Minibinder design against a Paracoccaceae lipocalin

A phenylalanine on one of the target's helices offers its aromatic ring to the binder. The target is a lipocalin from Paracoccaceae, possibly one domain of the full protein. The site also takes in a strand tryptophan and a loop bearing a proline and an arginine.

Target sequence: MRIWLVALLLGACTLQPPGGRDPEVPIGATTRFEPARFAGTWVVRQGLAGQPVPGALQVSEVDPAGFTWRENGRDVPARITGTGRFTLGAGPGSRREVWVLWIDDGFRTAALGNPDGSLGLILDRQPAGGEDRIAAARAIMEFNGYDPAKLVDVTE

Starting minibinder, 64 residues: QEISFEKFEKFLKILVKYGGMSPEEALEQLRQVLENNTKNIEFKESGLKILDENKEKFKKKLKQ

Backbone model:
């Protein structure tokens, strides 16, 4: 019987992070998220290499249950599911999980991800500057299992 | 990804310096991140051991 050989093959599947992060590393949303302070325009400074990434996004119509997430000219409902956690999309089969992994004290720079690593964004209020905050956001993404080599500048 | 005192220190310093957390809040957030890991029990247990054994050393470094 070759059952033990099958077990070795299944183990090899856990060596590759399928998205932008290693799923074996812990990940956690910030306890400091305040939805009203998340409102306004965010410039996308970095995103996951090889993914379409919007240049900017807007957060509006904020209340305790959710907000409007506007990207690429489209409004998408965001539903708050916990502190620093929300879903994007209207239906159960189309919802994307988003965690605010970190946001600075002034709500000027944010690091966004999720457990499956399908999303990785570093946001800032401005298109340039804030290099210390961007470096901090990158370090937070790495701590949460993201590969920093896959977080690349959005150059448009 | 390796667990180390230095990696935890860097994370905690960002939470305090740029995130506006007290040292106590930052340590609690690190604990919550580690405790949420159900997929790698060795990582969780080793990380929590480092955190607990060095709690006062972390607090001292976060006041700098």
């Amino acid at each position: 019987m070759r059952i033990w050989l099958v077990a070795l093959l299944l183990g090899a599947c856990t060596l590759q992070p399928p998205g932008g992060r290693d799923p074996e590393v812990p990940i956690g949303a910030t306890t400091r998220f305040e939805p009203a302070r998340f409102a306004g325009t965010w410039v996308v400074r970095q995103g996951l290499a090889g993914q379409p990434v919007p240049g900017a996004l807007q957060v509006s119509e904020v209340d305790p249950a959710g907000f409007t997430w506007r990207e690429n000219g489209r409004d998408v409902p965001a539903r708050i599911t916990g502190t620093g956690r929300f879903t994007l999309g209207a239906g159960p089969g189309s919802r994307r999980e988003v965690w605010v992994l970190w946001i600075d004290d002034g709500f000027r720079t944010a690091a966004l991800g999720n457990p499956d690593g399908s999303l990785g964004l570093i946001l800032d209020r401005q298109p340039a500057g804030g290099e210390d905050r961007i470096a901090a956001a990158r370090a937070i993404m790495e701590f949460n299992g993201y590969d920093p080599a896959k977080l690349v500048d959005v150059t448009e | 990804q390796e667990i180390s005192f230095e990696k935890f220190e860097k994370f905690l310093k960002i939470l305090v310096k740029y995130g506006g957390m007290s040292p106590e809040e930052a340590l609690e957030q690190l604990r919550q991140v580690l405790e949420n890991n159900t997929k790698n029990i060795e990582f969780k247990e080793s990380g929590l051991k480092i955190l607990d054994e060095n709690k006062e050393k972390f607090k001292k470094k976060l006041k700098q």

All structures and binding changes here come from computational prediction, with nothing measured at the bench. Each step makes one or more replacements in the template, meaning the best binder so far, and is compared with it.

Step 1. V33A shortens a valine in the binder's second helix that rests against target Pro26 and Ile27. Introduced into the binder, it gives a predicted affinity that is severely compromised. Ala33 only grazes those residues and Gly28, although binder Gln29 picks up target Thr31. A lone methyl group is probably too short to cover this loop. The template keeps its valine.

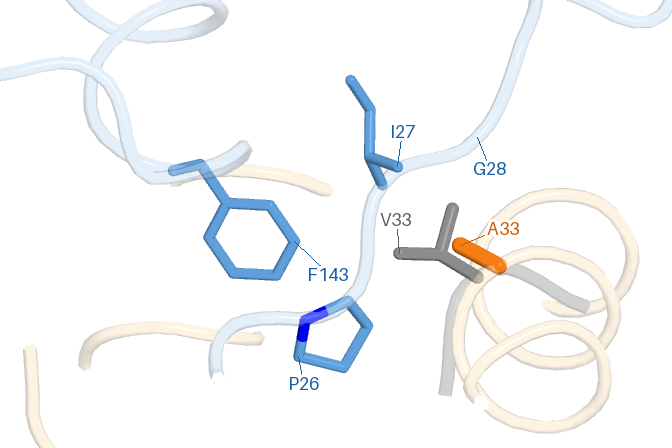
V33A beside target Pro26, Ile27 and Gly28, with the old side chain in gray, the new one in orange and target residues in blue. Dashes in these pictures mark polar contacts in a single prediction; the text follows the consensus of the predictions, so the two can differ.

Step 2. I14F puts a ring in the binder's first helix, where isoleucine contacts target Trp102, Ala136 and Ile140. It is likely a major setback for predicted binding and is dropped. Phe14 meets Ala136 and Ala139 but loses Trp102 and Ile140. The flat ring apparently cannot fit where the compact, branched side chain does.

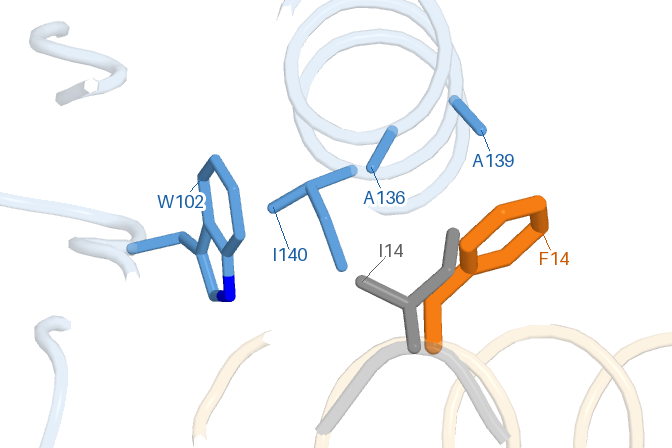
I14F with target Trp102, Ala136, Ala139 and Ile140.

Step 3. F11L/N37D changes first-helix Phe11, which lies against target Ile140 and Phe143, and loop residue Asn37, which touches target Pro26. In terms of predicted binding, the pair is a long way backward from the template. The variant cannot be placed reliably, so its contacts are unknown. A smaller side chain at 11 or a new negative charge near target Glu24 could each contribute.

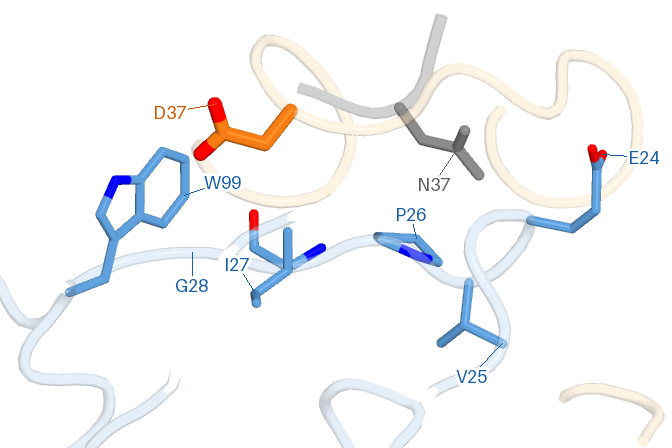
N37D, laid onto the template's pose, near target Glu24, Pro26 and Ile27.

Step 4. F11L/E25Q again swaps the ring that meets target Ile140 and Phe143, and neutralizes second-helix Glu25, which forms a salt bridge with target Arg32. Per the model, the pair probably lowers affinity sharply, so it is set aside. No dependable binding geometry emerges. Glutamine cannot supply the charge for a salt bridge, but the two replacements cannot be separated here.

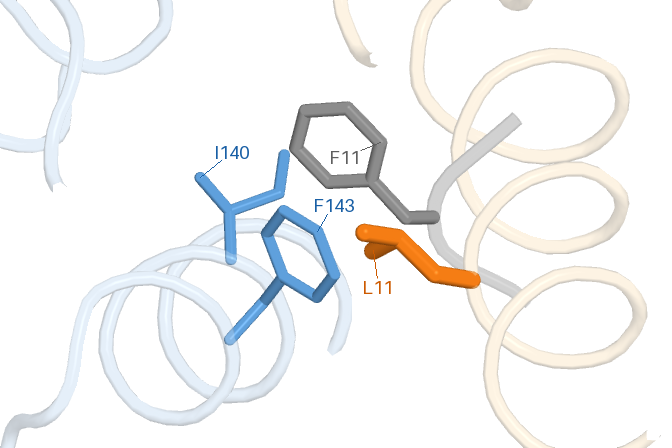
F11L with target Ile140 and Phe143.

Step 5. F8V/Y18I removes two aromatics from the first helix. Binder Phe8 touches target Phe143, while Tyr18 lies against target Trp102, Asp132 and Ala136 and shares a backbone hydrogen bond with Asp105. Following these replacements, the binder is predicted to bind far more weakly, and its position is uncertain. Lost aromatic surface and the poorer helix preference of β-branched residues are both plausible causes. The template stands.

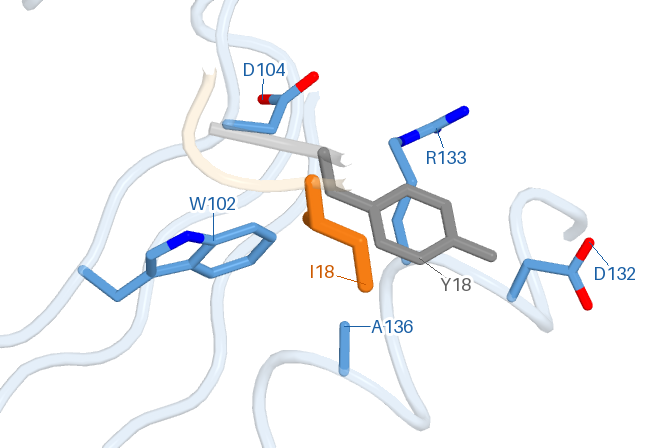
Y18I, laid onto the template's pose, near target Trp102, Asp132 and Ala136.

Step 6. E2F/F8M replaces binder Glu2, a loop residue with no lasting target contact, and Phe8, which leans on target Phe143. Introduced into the binder, the pair gives a computed affinity that is improved, and it becomes the template. Phe2 also stays off the target, and Met8 only brushes Phe143. However, binder Ile3 now reaches target Pro26 and Phe143, and binder Asn36 hydrogen-bonds to the target's Ile27 backbone. The gain may come from neighbors settling differently, and neither replacement can be credited alone.

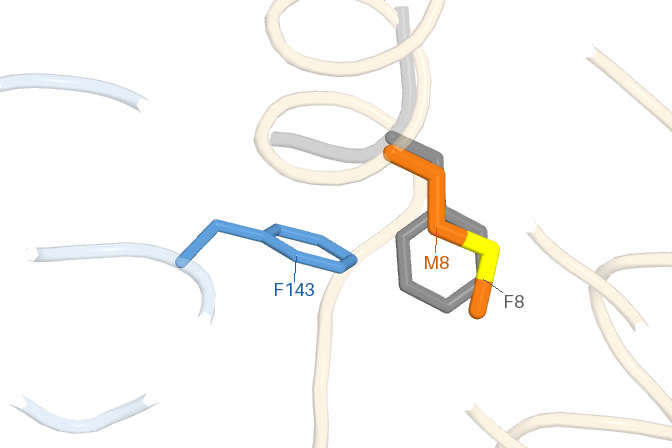
F8M beside target Phe143.

Step 7. V33L enlarges the binder valine, which now covers target Pro26, Ile27 and Gly28. For predicted binding it is likely a wash. Leu33 keeps those partners and reaches Phe143, but binder Asn36 and Asn37 lose their hydrogen bonds to the target backbone. The changes may offset each other, and Val33 stays.

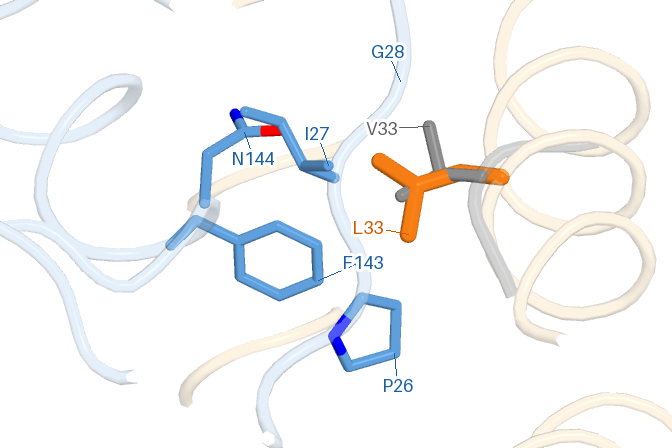
V33L with target Pro26, Ile27, Gly28 and Phe143.

Step 8. E25S/V33A shortens both the binder glutamate paired with target Arg32 and the valine over target Pro26, Ile27 and Gly28. In terms of modelled binding, this is a large retreat from the template. Ser25 has no stable partner, Ala33 skims the loop, and binder Gly20, Asn36 and Asn37 lose hydrogen bonds. Step 1 suggests that V33A could account for the drop, so the cost of losing the salt bridge remains unclear.

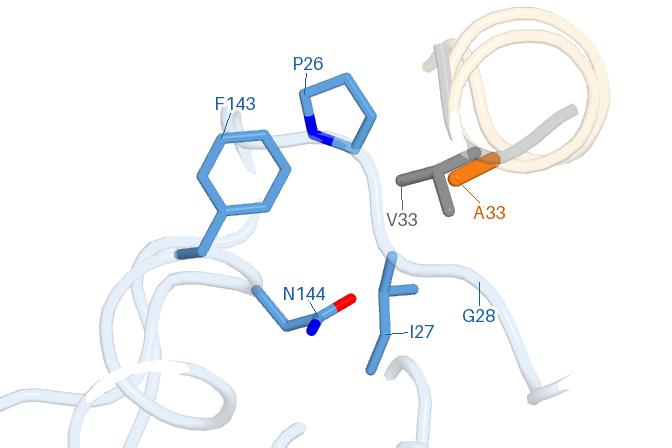
V33A with target Pro26, Ile27, Gly28 and Phe143.

Step 9. N37G removes a binder loop side chain that touches target Pro26 and hydrogen-bonds to the Glu24 backbone. Per the model, it probably boosts affinity, and it joins the template. Gly37 forms a backbone-to-backbone hydrogen bond with target Ile27, replacing the one from binder Asn36, while binder Thr38 takes over the Glu24 and Pro26 contacts. Binder Lys10 also reaches target Ala139. Glycine's flexibility and small size probably let the two loops fit together more closely.

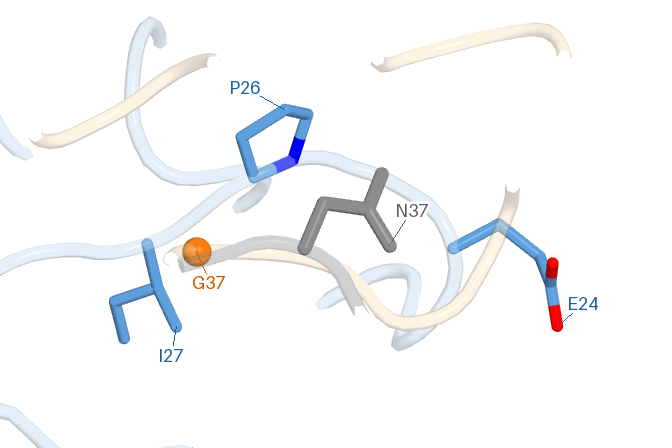
N37G with target Glu24, Pro26 and Ile27.

Step 10. L34F changes a second-helix leucine that only brushes target Pro26. Following it, the binder is expected to bind about as strongly as before. Phe34 sits against the proline, but binder Ile3 loses Pro26, Lys7 loses Phe143 and Val33 loses Ile27. The ring seems to trade one set of contacts for another, and it is not kept.

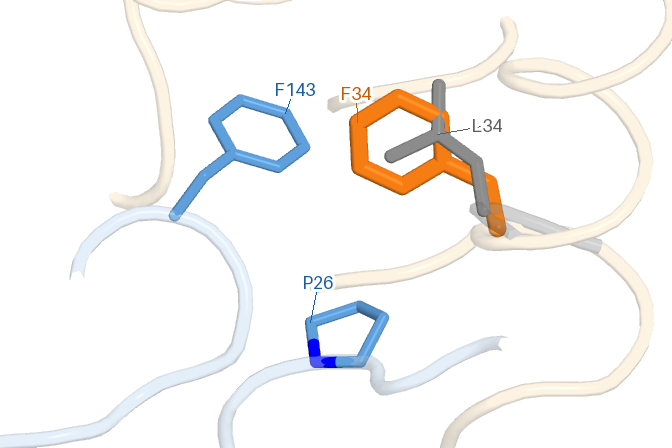
L34F with target Pro26 and Phe143.

Step 11. I3L/G37V alters binder Ile3, which spans target Pro26 and Phe143, and the glycine bonded to the target's Ile27 backbone. Introduced together, they give a predicted affinity that is badly compromised. Leu3 keeps only Phe143, and Val37 touches Pro26 but lacks the backbone bond. Binder Lys7, Lys10 and Gln29 also lose contacts. Valine may not suit the loop shape that glycine allows, though I3L could share responsibility. Neither is retained.

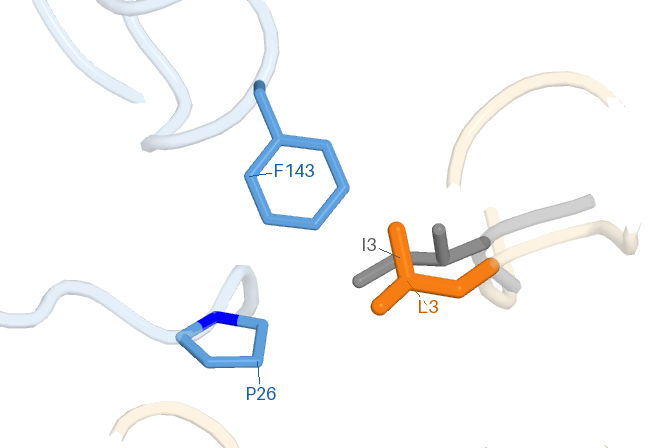
I3L with target Pro26 and Phe143.

Step 12. I3R/T38V places a charge at the isoleucine bridging target Pro26 and Phe143. It also removes the hydroxyl of binder Thr38, which hydrogen-bonds to the target's Glu24 backbone and touches Pro26. The pair is likely a serious setback for predicted affinity and is discarded. Neither new residue holds a contact, and binder Gly37 loses its bond to Ile27. Arginine may suit this nonpolar patch poorly, and valine has no side-chain hydrogen-bond donor, so either could matter.

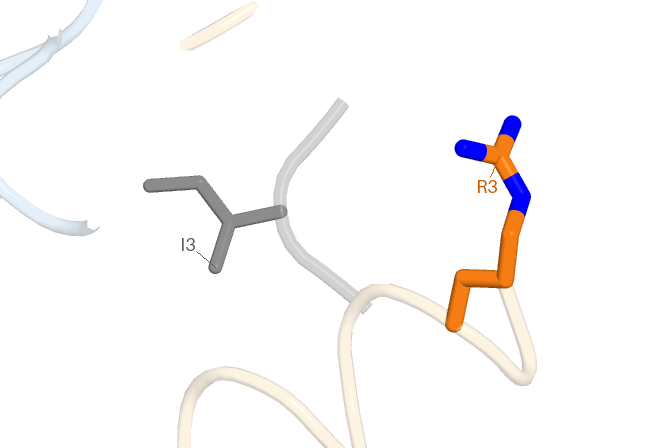
I3R, with the old binder laid onto the new pose and no target residue near enough to draw.

Step 13. F11L, alone this time, replaces the binder ring against target Ile140 and Phe143. In terms of computed binding, it is neither a gain nor a loss, and Phe11 stays. Leu11 keeps Phe143 but not Ile140, and binder Lys7 slips off Phe143. This tolerance points toward N37D and E25Q as causes in steps 3 and 4, although those steps used an earlier template.

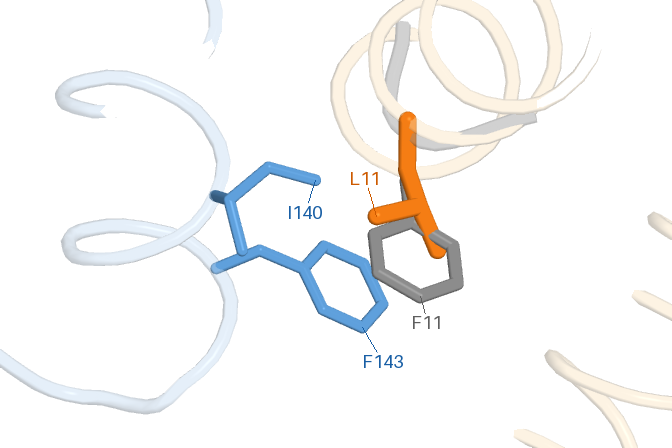
F11L with target Ile140 and Phe143.

Step 14. K7V/F11Y changes first-helix Lys7, which touches target Phe143, and Phe11, which touches Ile140 and Phe143. Per the model, the pair probably does not alter affinity much, so the template is unchanged. Both new residues keep the old partners, while binder Lys10 leaves target Ala139. Nonpolar contact with Phe143 may matter more here than the lysine's charge.

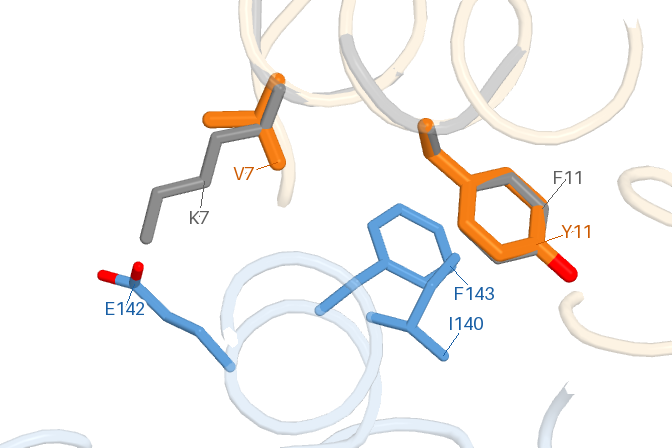
K7V/F11Y with target Ile140, Glu142 and Phe143.

Step 15. I3Y/L30D replaces the binder isoleucine on target Pro26 and Phe143, along with second-helix Leu30, also on Phe143. Following these replacements, the binder is predicted to bind about as well as before, and they are not adopted. Tyr3 keeps both partners, whereas Asp30 hardly reaches Phe143. Binder Phe2 and Met8 now engage that ring, and Phe2 also meets target Val25, which may make up for the missing leucine.

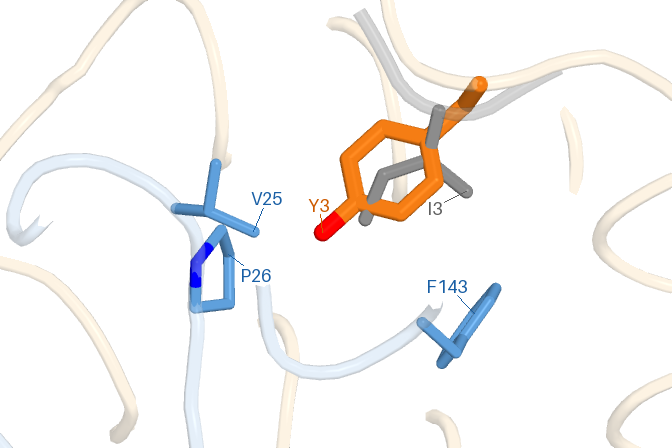
I3Y with target Val25, Pro26 and Phe143.

Step 16. Q29M replaces a second-helix glutamine that hydrogen-bonds to the backbone and side chain of target Thr31. Introduced into the binder, it gives a modelled affinity that is conserved. Met29 rests on target Thr30, and binder Val33 regains Gly28. Nonpolar contact seems able to stand in for the hydrogen bonds, and Gln29 remains.

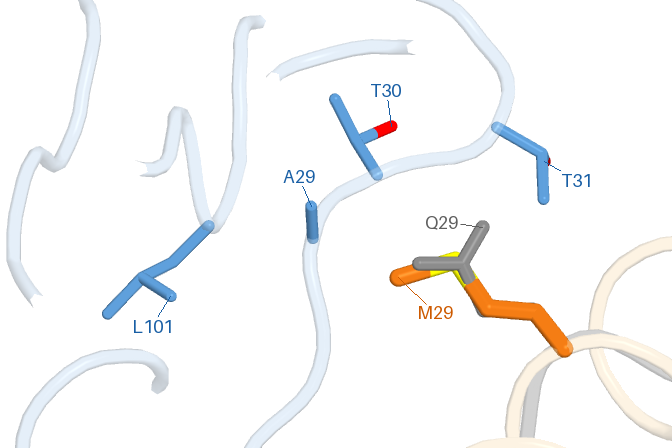
Q29M with target Ala29, Thr30 and Thr31.

Step 17. G19A/N40D changes first-helix Gly19, which lightly touches target Arg32 and the stretch from Trp102 to Asp105, and loop residue Asn40, which hydrogen-bonds to target Glu24. The pair is likely a wash in predicted affinity and is not carried forward. Ala19 gains a backbone hydrogen bond to Arg32, while Asp40 brings a like charge near Glu24 and binder Gln29 loses its bond to the Thr31 backbone. These effects may cancel, or each may be small.

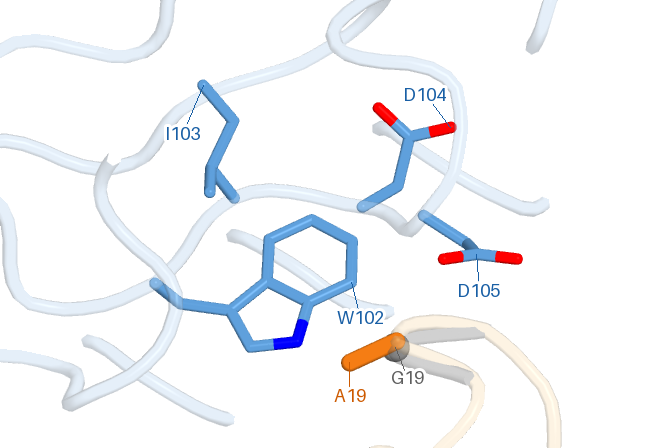
G19A with target Trp102, Ile103, Asp104 and Asp105.

Step 18. F11Y/V33Q adds polar groups to binder Phe11, on target Ile140 and Phe143, and Val33, on target Pro26 and Ile27. In terms of predicted binding, the pair is level with the template, which stays. Tyr11 keeps its partners. Gln33 covers Pro26, Ile27 and Gly28 and hydrogen-bonds to the target's Pro26 backbone and Asn144. Together with alanine and leucine, this suggests that position 33 needs enough bulk more than it needs to be strictly nonpolar.

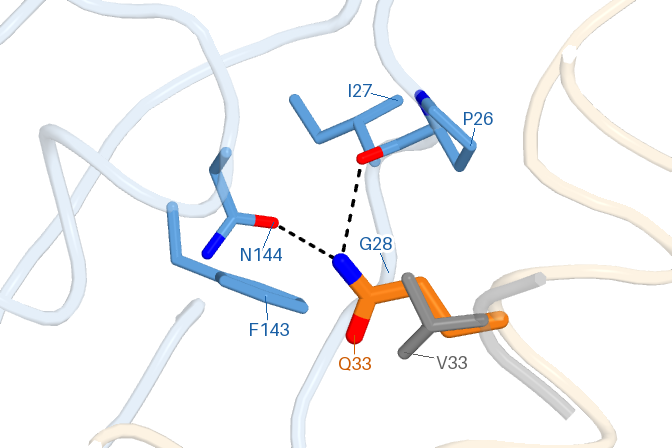
V33Q with target Pro26, Ile27, Gly28 and Asn144.

The best design overall is the template from step 9, carrying E2F/F8M/N37G. It is predicted to bind far better than the starting binder, with a confidently modelled interface.

Final sequence: QFISFEKMEKFLKILVKYGGMSPEEALEQLRQVLENGTKNIEFKESGLKILDENKEKFKKKLKQ

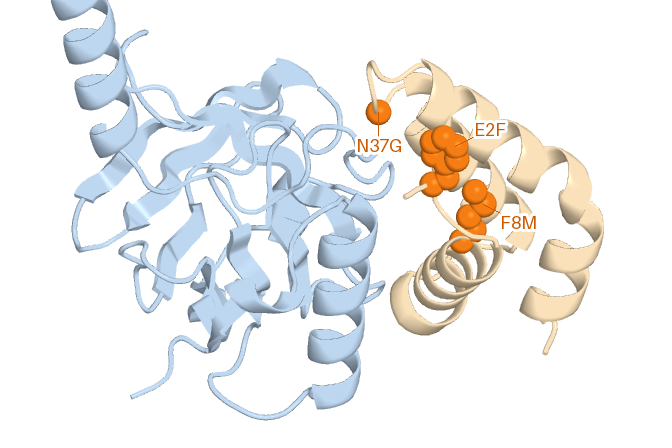
The final complex, with the target in pale blue, the binder in pale orange and side chains that differ from the start as orange spheres.

The predictions favor nonpolar cover for target Phe143, supplied by binder Ile3, Lys7, Phe11 and Leu30, with some latitude in the exact side chains. Toward target Trp102, Ala136 and Ile140, they prefer isoleucine to phenylalanine at binder position 14. Tyr18 lies alongside and Glu25 pairs with target Arg32. Both seem worth keeping, though neither is tested alone.

Along the target loop from Glu24 to Gly28, the predictions favor a side chain at least as large as valine at binder position 33, glycine at 37 for backbone pairing with Ile27, and probably threonine's hydroxyl at 38. The clearest things to avoid are alanine at 33 and phenylalanine at 14. Arginine at 3, aspartate or valine at 37, and valine at 38 are also suspect, but appear only in paired replacements.